User: The target is small ribosomal subunit protein bS20 from Candidatus Uhrbacteria, possibly just one domain of it, and the binder is a nanobody. How does the starting design sit?

Target sequence: MPNLKNAKKALKQSVARASRNKIVEANIDSMRRQFRKLLEAGKHEDASKLVRDLGKTLDKAVTKNVLKLNTAARIKSRTAIRLAKSMVK

Starting nanobody: QVQLQESGGGLVQAGGSLRLSCAASGSTERFDVMGWYRQAPGKLRELVAAIGSSRITEYADSVKGRFTISRDNAKNTVYLQMNSLKAEDTAVYYCNAVNFKRRPNSVYWGQGTQVTVSS

This is the structural model for those sequences.
Amino acid sequence: MPNLKNAKKALKQSVARASRNKIVEANIDSMRRQFRKLLEAGKHEDASKLVRDLGKTLDKAVTKNVLKLNTAARIKSRTAIRLAKSMVK
Amino acid sequence: QVQLQESGGGLVQAGGSLRLSCAASGSTERFDVMGWYRQAPGKLRELVAAIGSSRITEYADSVKGRFTISRDNAKNTVYLQMNSLKAEDTAVYYCNAVNFKRRPNSVYWGQGTQVTVSS
């Protein structure tokens, strides 16, 4: 049963990748929640720093195949529009 | 220095259409957000439409279905197609462009262009 040993190794590697991906996704979700809180508090300079940090985190996630390019682009655009609106008023 | 130049405003009858343009000069950098705001006499300035670099859009509820924002990244230009104009659309329309890529944030405004809708 030589293919059984290879299948068990492939499964362990797949589970490890899924766990790392969930950590990256959870970090992105946490940054998005923090961004909303900063906007609600009127802390525009802190929010703009977080937008830049989130952008870097999203780019790395795309490079590591954790997120699709279009998903990252949508998050960046929606975040940017919210910040721009808050800075006007 | 970055400057925003609006054009396309004017006087139009209710039900008519106008197309606003806003070209950015003095920068080759693609803006994260471009948009249009408007201010009527005695009112606060309000968002009309915004568009991100990936072309995701947002509209004020009062203009949804009538106005369309678009951008040409090669020309650093944003457009607002305004259809089915109403008297309540009368305002000065301001172009806005924003970057968050580097400190400090870059926020630019045009001079404004008057849109007057006669009933």

Model: It lies against a helical face of the target. CDR2 meets target Arg74, Ser77, Ile81 and Lys85, while Val33 of CDR1 covers Ala80, Ile81 and Ala84. CDR3 reaches across Ser48, Val51, Leu83 and Met87, and framework residues touch Lys85 and Val88. Numbering is sequential along each chain, with no antibody scheme. All structures and binding effects here are computed predictions, not experimental findings.

User: The first round changes binder Val33 to Tyr and Lys101 to Trp. The valine covers target Ala80, Ile81 and Ala84, and the lysine only grazes target Arg52. What happens?

Model: Predicted affinity is much lower, and the binder cannot be placed reliably. Tyrosine may be too bulky against the helix, but either change could be responsible.

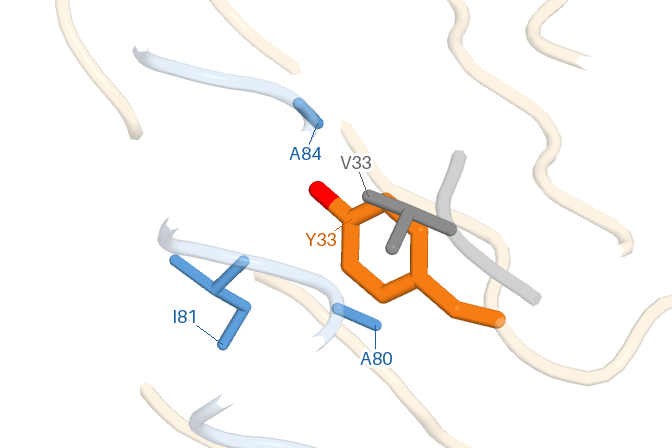
Val33 to Tyr beside target Ala80, Ile81 and Ala84, with the old side chain gray, the new one orange and target residues blue. Here and below, any dashes link polar atoms that lie close in one sampled model; some don't hold up in repeat predictions, and the text doesn't count them.

User: What about binder Glu58 to Thr with Phe100 to Ser? Glu58 touches target Ile81 and forms a salt bridge with Lys85, while Phe100 rests on target Val51, Ala80 and Leu83.

Model: The pair is predicted to destabilize the complex greatly, leaving no trustworthy binding orientation. Giving up a charge pair and a large hydrophobic group together probably costs too much, though their shares are unknown.

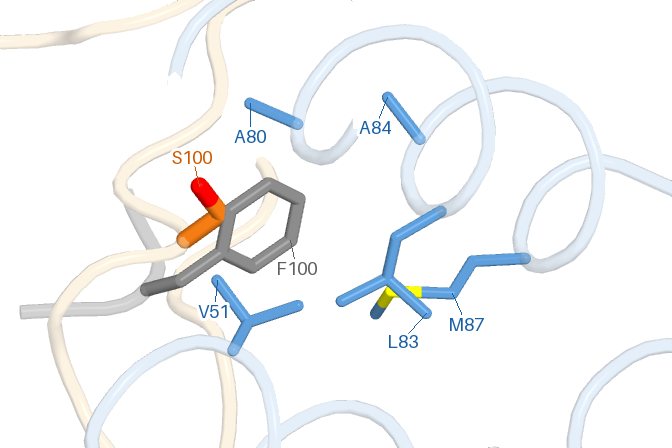
Phe100 to Ser, laid onto the earlier pose, near target Val51, Ala80, Leu83, Ala84 and Met87.

User: Binder Val107 in CDR3 touches target Met87. How does Val107 to Gln fare?

Model: It is predicted to bind more tightly and becomes the parent sequence, the one further changes build on. Glutamine also lies against Met87, so the contacts do not explain the gain. A longer, polar side chain may suit this edge of the site.

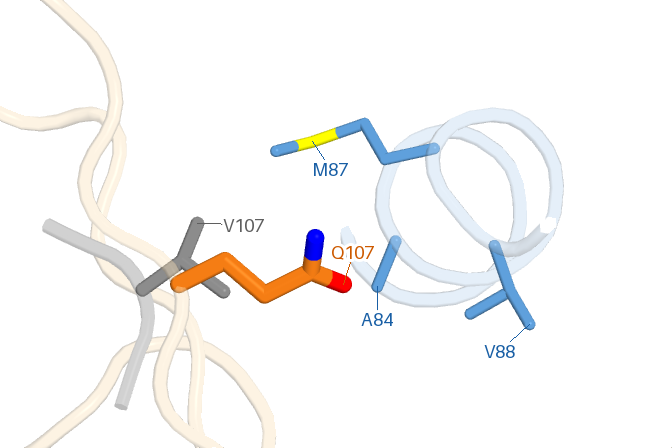
Val107 to Gln with target Ala84, Met87 and Val88.

User: Next come binder Phe100 to Ile and Arg103 to Asp. Phe100 now touches target Ser48, Ala80, Leu83, Ala84 and Met87, and its backbone hydrogen-bonds to Arg52. Arg103 brushes target Glu45 and Arg52.

Model: Together they are predicted to be very harmful. Ile100 meets target Val51, Arg52 and Ala80, Asp103 makes no lasting contact, and binder Asn105 loses its backbone hydrogen bond to target Glu45. Repulsion between aspartate and Glu45 is plausible, but this round cannot separate the changes.

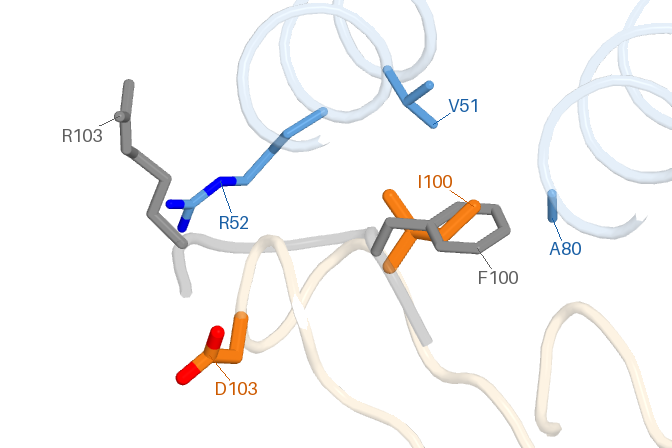
Phe100 to Ile and Arg103 to Asp near target Val51, Arg52 and Ala80, with the old binder laid onto the new pose.

User: Binder Gly52 in CDR2 hardly reaches target Ser77 and Ile81. What does Gly52 to Ser do?

Model: Predicted affinity is higher, so the serine joins the parent sequence. It rests against target Ser77 and hydrogen-bonds to it, and binder Gln107 gains a hydrogen bond to the backbone of target Met87. A small side chain probably fills space that glycine leaves empty.

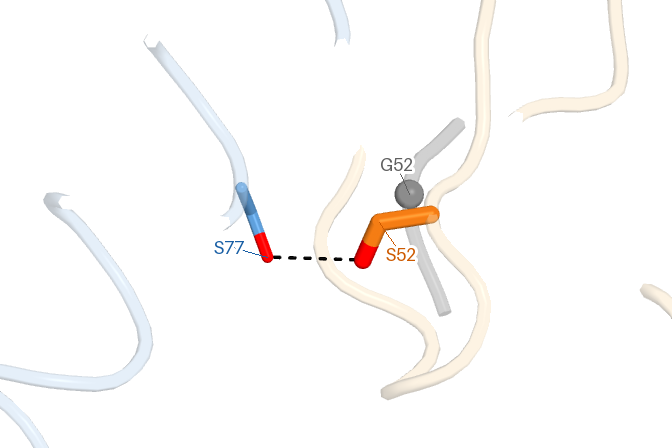
Gly52 to Ser beside target Ser77.

User: And binder Phe100 to Leu with Asn105 to Arg? Phe100 contacts target Ser48, Val51, Arg52, Ala80 and Leu83. Asn105 touches target Met87 and hydrogen-bonds to Ser48, to the His44 backbone and, through its own backbone, to Glu45.

Model: This variant is predicted to bind far more weakly. Leu100 keeps only target Ala80 and Leu83. Arg105 forms a salt bridge with target Glu45 and still bonds to Ser48, but loses His44 and Met87. The new charge pair apparently cannot repay the losses at both positions.

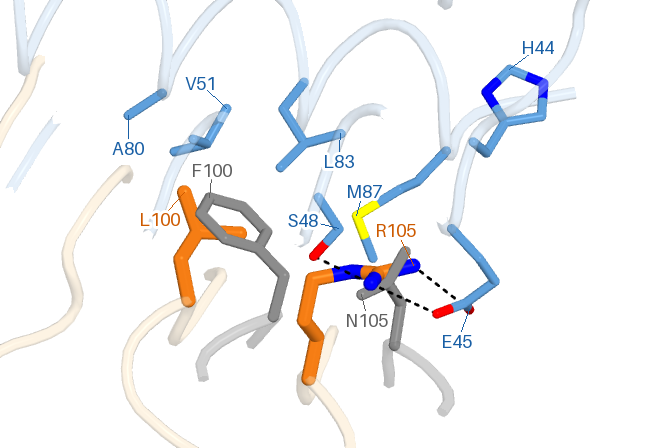
Asn105 to Arg and Phe100 to Leu with target His44, Glu45, Ser48, Val51, Ala80, Leu83 and Met87.

User: Binder Lys101 makes only glancing contact with target Arg52. What about Lys101 to Gly?

Model: Predicted affinity is much lower. Glycine skims target Ser48 and Arg52, but binder Phe100 loses its hold on both, and binder Asn105 loses its bond to target His44. Glycine may loosen CDR3, so a residue with little direct contact can still matter to its neighbors.

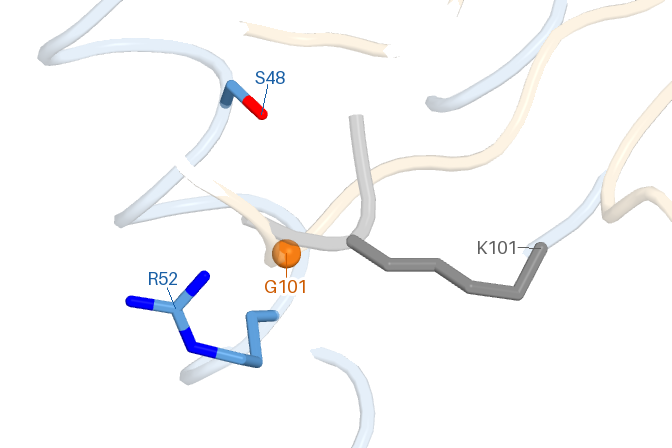
Lys101 to Gly near target Ser48 and Arg52.

User: This round changes binder Arg103 to Lys and Asn105 to Gly. Arg103 currently forms a salt bridge with target Glu45, and Asn105 engages target His44, Glu45, Ser48 and Met87.

Model: The combination is predicted to destabilize the complex. Lys103 only brushes target Arg52, Gly105 holds nothing consistently, and binder Phe100 slides from target Ser48 and Val51 toward Ala84 and Met87. The lost asparagine hydrogen bonds are a likely cause, though the salt bridge goes too.

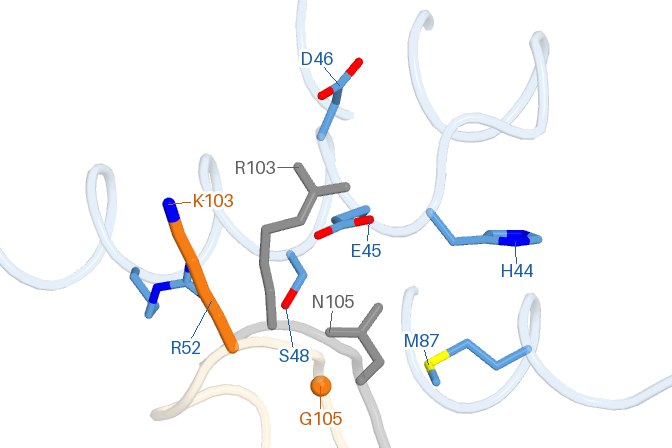
Asn105 to Gly and Arg103 to Lys with target His44, Glu45, Asp46, Ser48, Arg52 and Met87.

User: Binder Ser52 hydrogen-bonds to target Ser77. How does Ser52 to Lys turn out?

Model: It is predicted to be very harmful. Lysine makes only faint contact with target Ser77 and Ile81, and the whole binder moves, pulling its Val33 off target Ala80 and Ala84 and its Tyr37 off target Val88. There is probably no room for a long side chain.

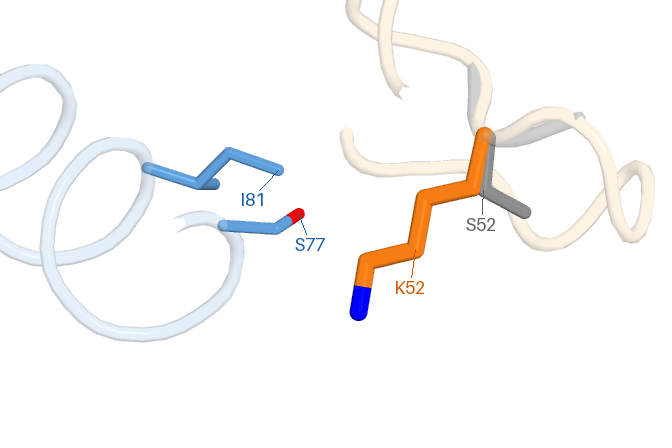
Ser52 to Lys near target Ser77 and Ile81, with the old binder laid onto the new pose.

User: What of binder Gln107 to Gly? The glutamine lies against target Met87 and bonds to its backbone.

Model: Weaker binding is predicted. Glycine has no persistent contact, and binder Val98 loses target Met87 as well. A side chain here seems to help seat CDR3 against the methionine.

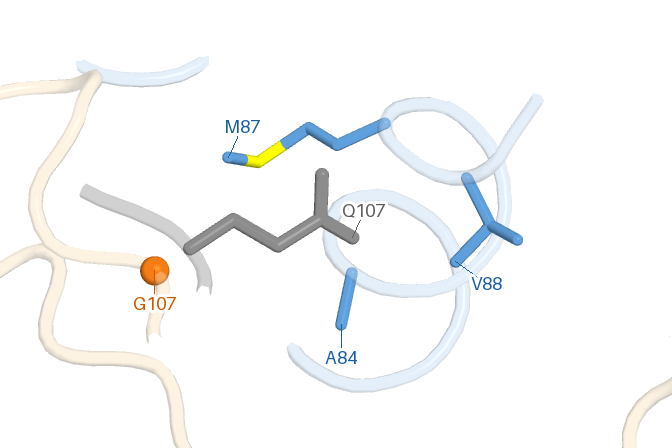
Gln107 to Gly with target Ala84, Met87 and Val88.

User: Now binder Arg103, with its salt bridge to target Glu45, changes to Tyr. What follows?

Model: Predicted affinity is about the same, and the parent sequence stays. Tyrosine leans on Glu45 without a charge pair, suggesting that the salt bridge adds little or that the ring's contact makes up for it.

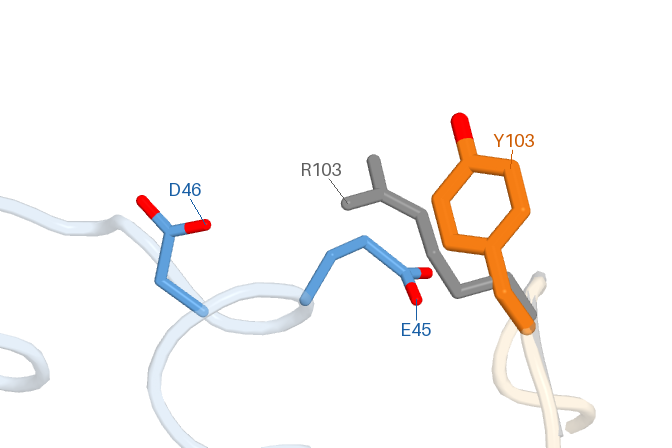
Arg103 to Tyr beside target Glu45 and Asp46.

User: Binder Val98 touches target Ala84 and Met87. What does Val98 to Thr bring?

Model: It is predicted to be harmless but offers no gain, so valine stays. Threonine keeps both contacts, probably because it has nearly the same branched shape. Binder Gln107 loses its hydrogen bond to target Met87 at no evident cost.

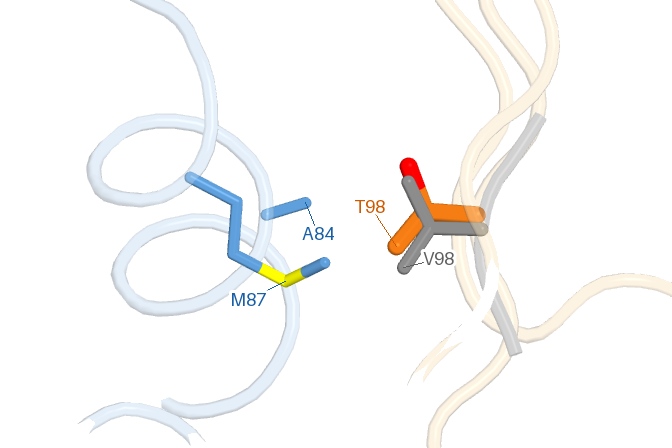
Val98 to Thr with target Ala84 and Met87.

User: What about binder Phe100 to Ile alone? The ring covers target Ser48, Val51, Ala80 and Leu83, and the backbone bonds to Arg52.

Model: The variant is predicted to bind about as tightly, and phenylalanine is retained. Isoleucine keeps target Ala80, Leu83 and the Arg52 bond. Binder Asn105 loses two hydrogen bonds, while CDR2 gains contact with target Arg78, which may compensate. A ring is evidently optional, which points to Asp103 in the earlier pairing, although that had a different parent sequence.

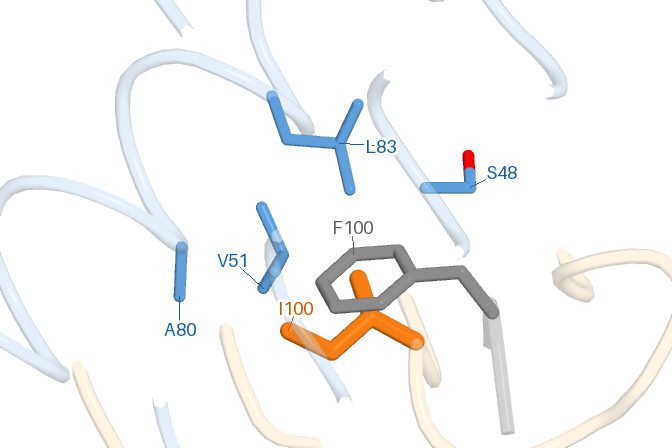
Phe100 to Ile with target Ser48, Val51, Ala80 and Leu83.

User: Binder Asn105 engages target His44, Glu45, Ser48 and Met87. How does Asn105 to Lys do?

Model: The change is predicted to destabilize the complex severely. Lysine finds no stable partner despite the nearby target Glu45. Binder Phe100 also loses target Ser48, and binder Gln107 its bond to target Met87. The short amide probably anchors the loop in a way a long, charged chain cannot.

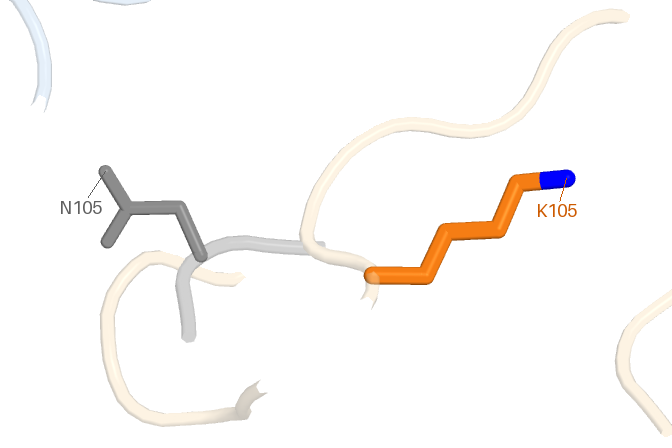
Asn105 to Lys, with the old binder laid onto the new pose and no target residue close enough to draw.

User: And binder Ser52 to Ala, at the residue that hydrogen-bonds to target Ser77?

Model: Predicted affinity is essentially unchanged, and serine stays. Alanine nestles against target Ser77 and Ile81 with no hydrogen bond. Serine's advantage over glycine may therefore come mostly from filling a small space.

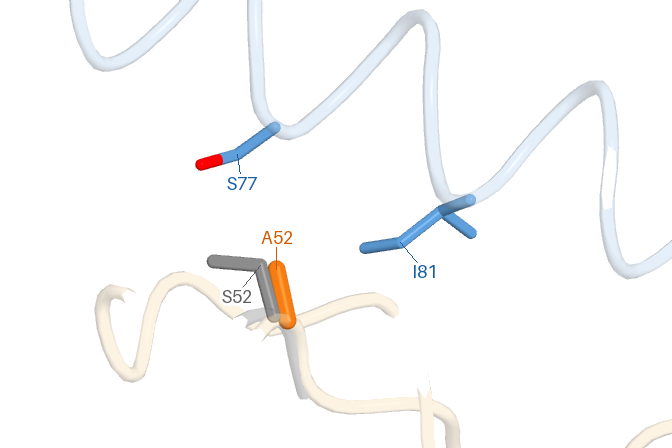
Ser52 to Ala with target Ser77 and Ile81.

User: Next are binder Ser54 to Leu and Ile56 to Tyr, both in CDR2. Ser54 hydrogen-bonds to target Ser77, and Ile56 touches that same residue.

Model: The pair is predicted to bind more tightly, and both enter the parent sequence. Leu54 lies against target Ala73 and Lys76. Tyr56 covers target Ala73, Arg74 and Ser77 and hydrogen-bonds to the backbone of Asn70. Covering more of the helix probably outweighs the lost serine bond, though neither change can be credited alone.

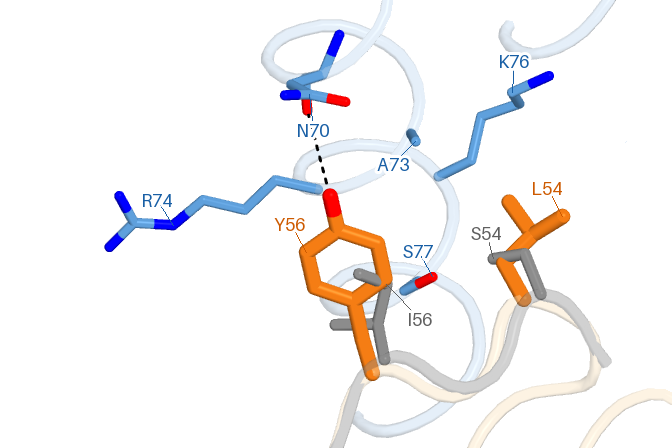
Ile56 to Tyr and Ser54 to Leu with target Asn70, Ala73, Arg74, Lys76 and Ser77.

User: What about binder Phe100 to Thr with Asn105 to Asp? Phe100 still contacts target Ser48, Val51, Arg52, Ala80 and Leu83, and Asn105 target His44, Glu45, Ser48 and Met87.

Model: Predicted affinity is lower. Thr100 keeps only target Leu83 and the backbone bond to Arg52. Asp105 bonds to target Ser48 and forms a salt bridge with Arg52, but leaves His44, Glu45 and Met87. Binder Arg103 also ends up near the like charge of target Arg52. Any of these losses or strains could contribute.

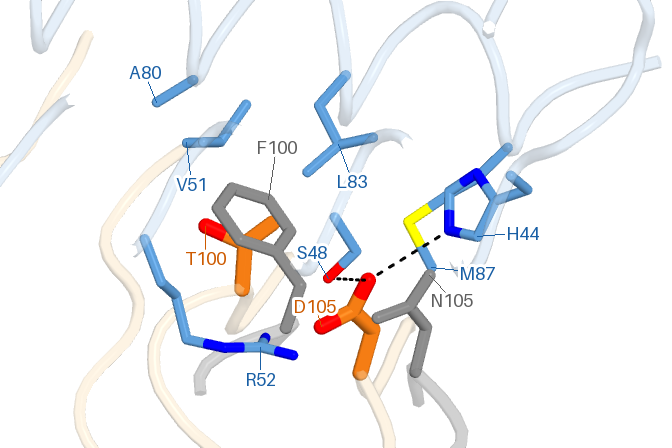
Asn105 to Asp and Phe100 to Thr with target His44, Ser48, Val51, Arg52, Ala80, Leu83 and Met87.

User: In this parent sequence, binder Arg103 just skims target Glu45 and Arg52. What does Arg103 to Lys do?

Model: It is predicted to be harmless, with no benefit, so arginine remains. Lysine keeps the charge and lightly touches Glu45. This suggests that Gly105 drove the loss when the two came together, albeit in an earlier parent sequence.

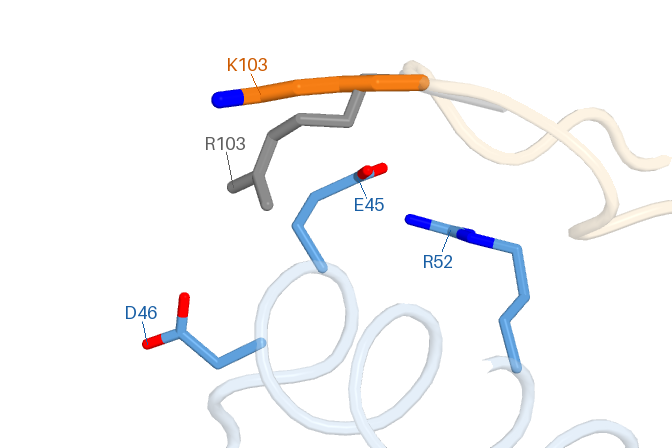
Arg103 to Lys near target Glu45, Asp46 and Arg52.

User: How about binder Ser52 to Gln? The serine still rests on target Ser77 and bonds to it.

Model: Much weaker binding is predicted. Glutamine touches target Ser77 and Ile81 without the hydrogen bond, and binder Leu54 comes away from target Ala73 and Lys76. Since alanine does without that bond, size is the likelier problem, as with lysine.

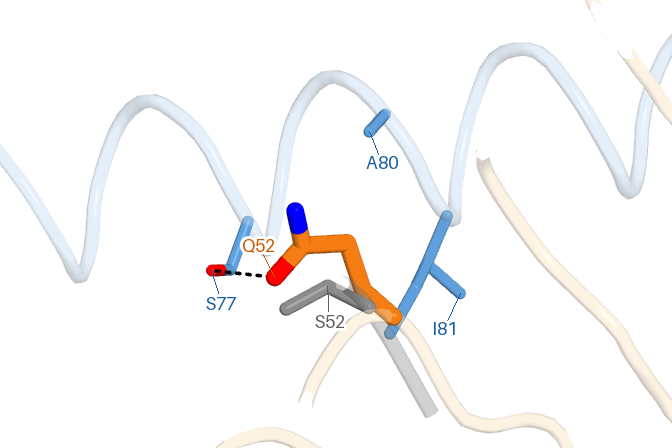
Ser52 to Gln with target Ser77, Ala80 and Ile81.

User: Which design comes out best overall?

Model: The one carrying Gly52 to Ser, Ser54 to Leu, Ile56 to Tyr and Val107 to Gln. Its predicted affinity is much higher than that of the starting design, and its interface is modelled with confidence.

Final nanobody: QVQLQESGGGLVQAGGSLRLSCAASGSTERFDVMGWYRQAPGKLRELVAAISSLRYTEYADSVKGRFTISRDNAKNTVYLQMNSLKAEDTAVYYCNAVNFKRRPNSQYWGQGTQVTVSS

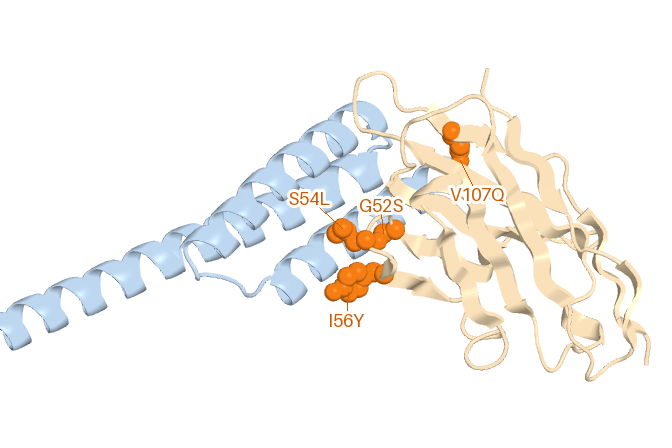
The whole final complex, with the target pale blue, the binder pale orange and the side chains that differ from the start as orange spheres.

User: So what does this target want from a binder?

Model: The predictions favor hydrophobic cover along the target helix from Ala80 to Val88. Binder Val33, Tyr37, Ala50, Val98, Phe100 and Trp109 supply it, with threonine tolerated at 98 and isoleucine at 100. Binder Glu58 pairs with target Lys85, though its value is not isolated.

In CDR2, they favor serine or alanine at 52, facing target Ser77, and Leu54 with Tyr56 to extend cover toward target Asn70 and Ala73. In CDR3, they favor Asn105 for its hydrogen bonds to target His44, Glu45 and Ser48, and Gln107 against target Met87. Binder position 103 accepts arginine, lysine or tyrosine.

They argue against long side chains at binder position 52, glycine at 101 or 107, lysine at 105 and probably aspartate at 103. Every variant that replaces Asn105 is predicted to bind more weakly, even those that gain a salt bridge.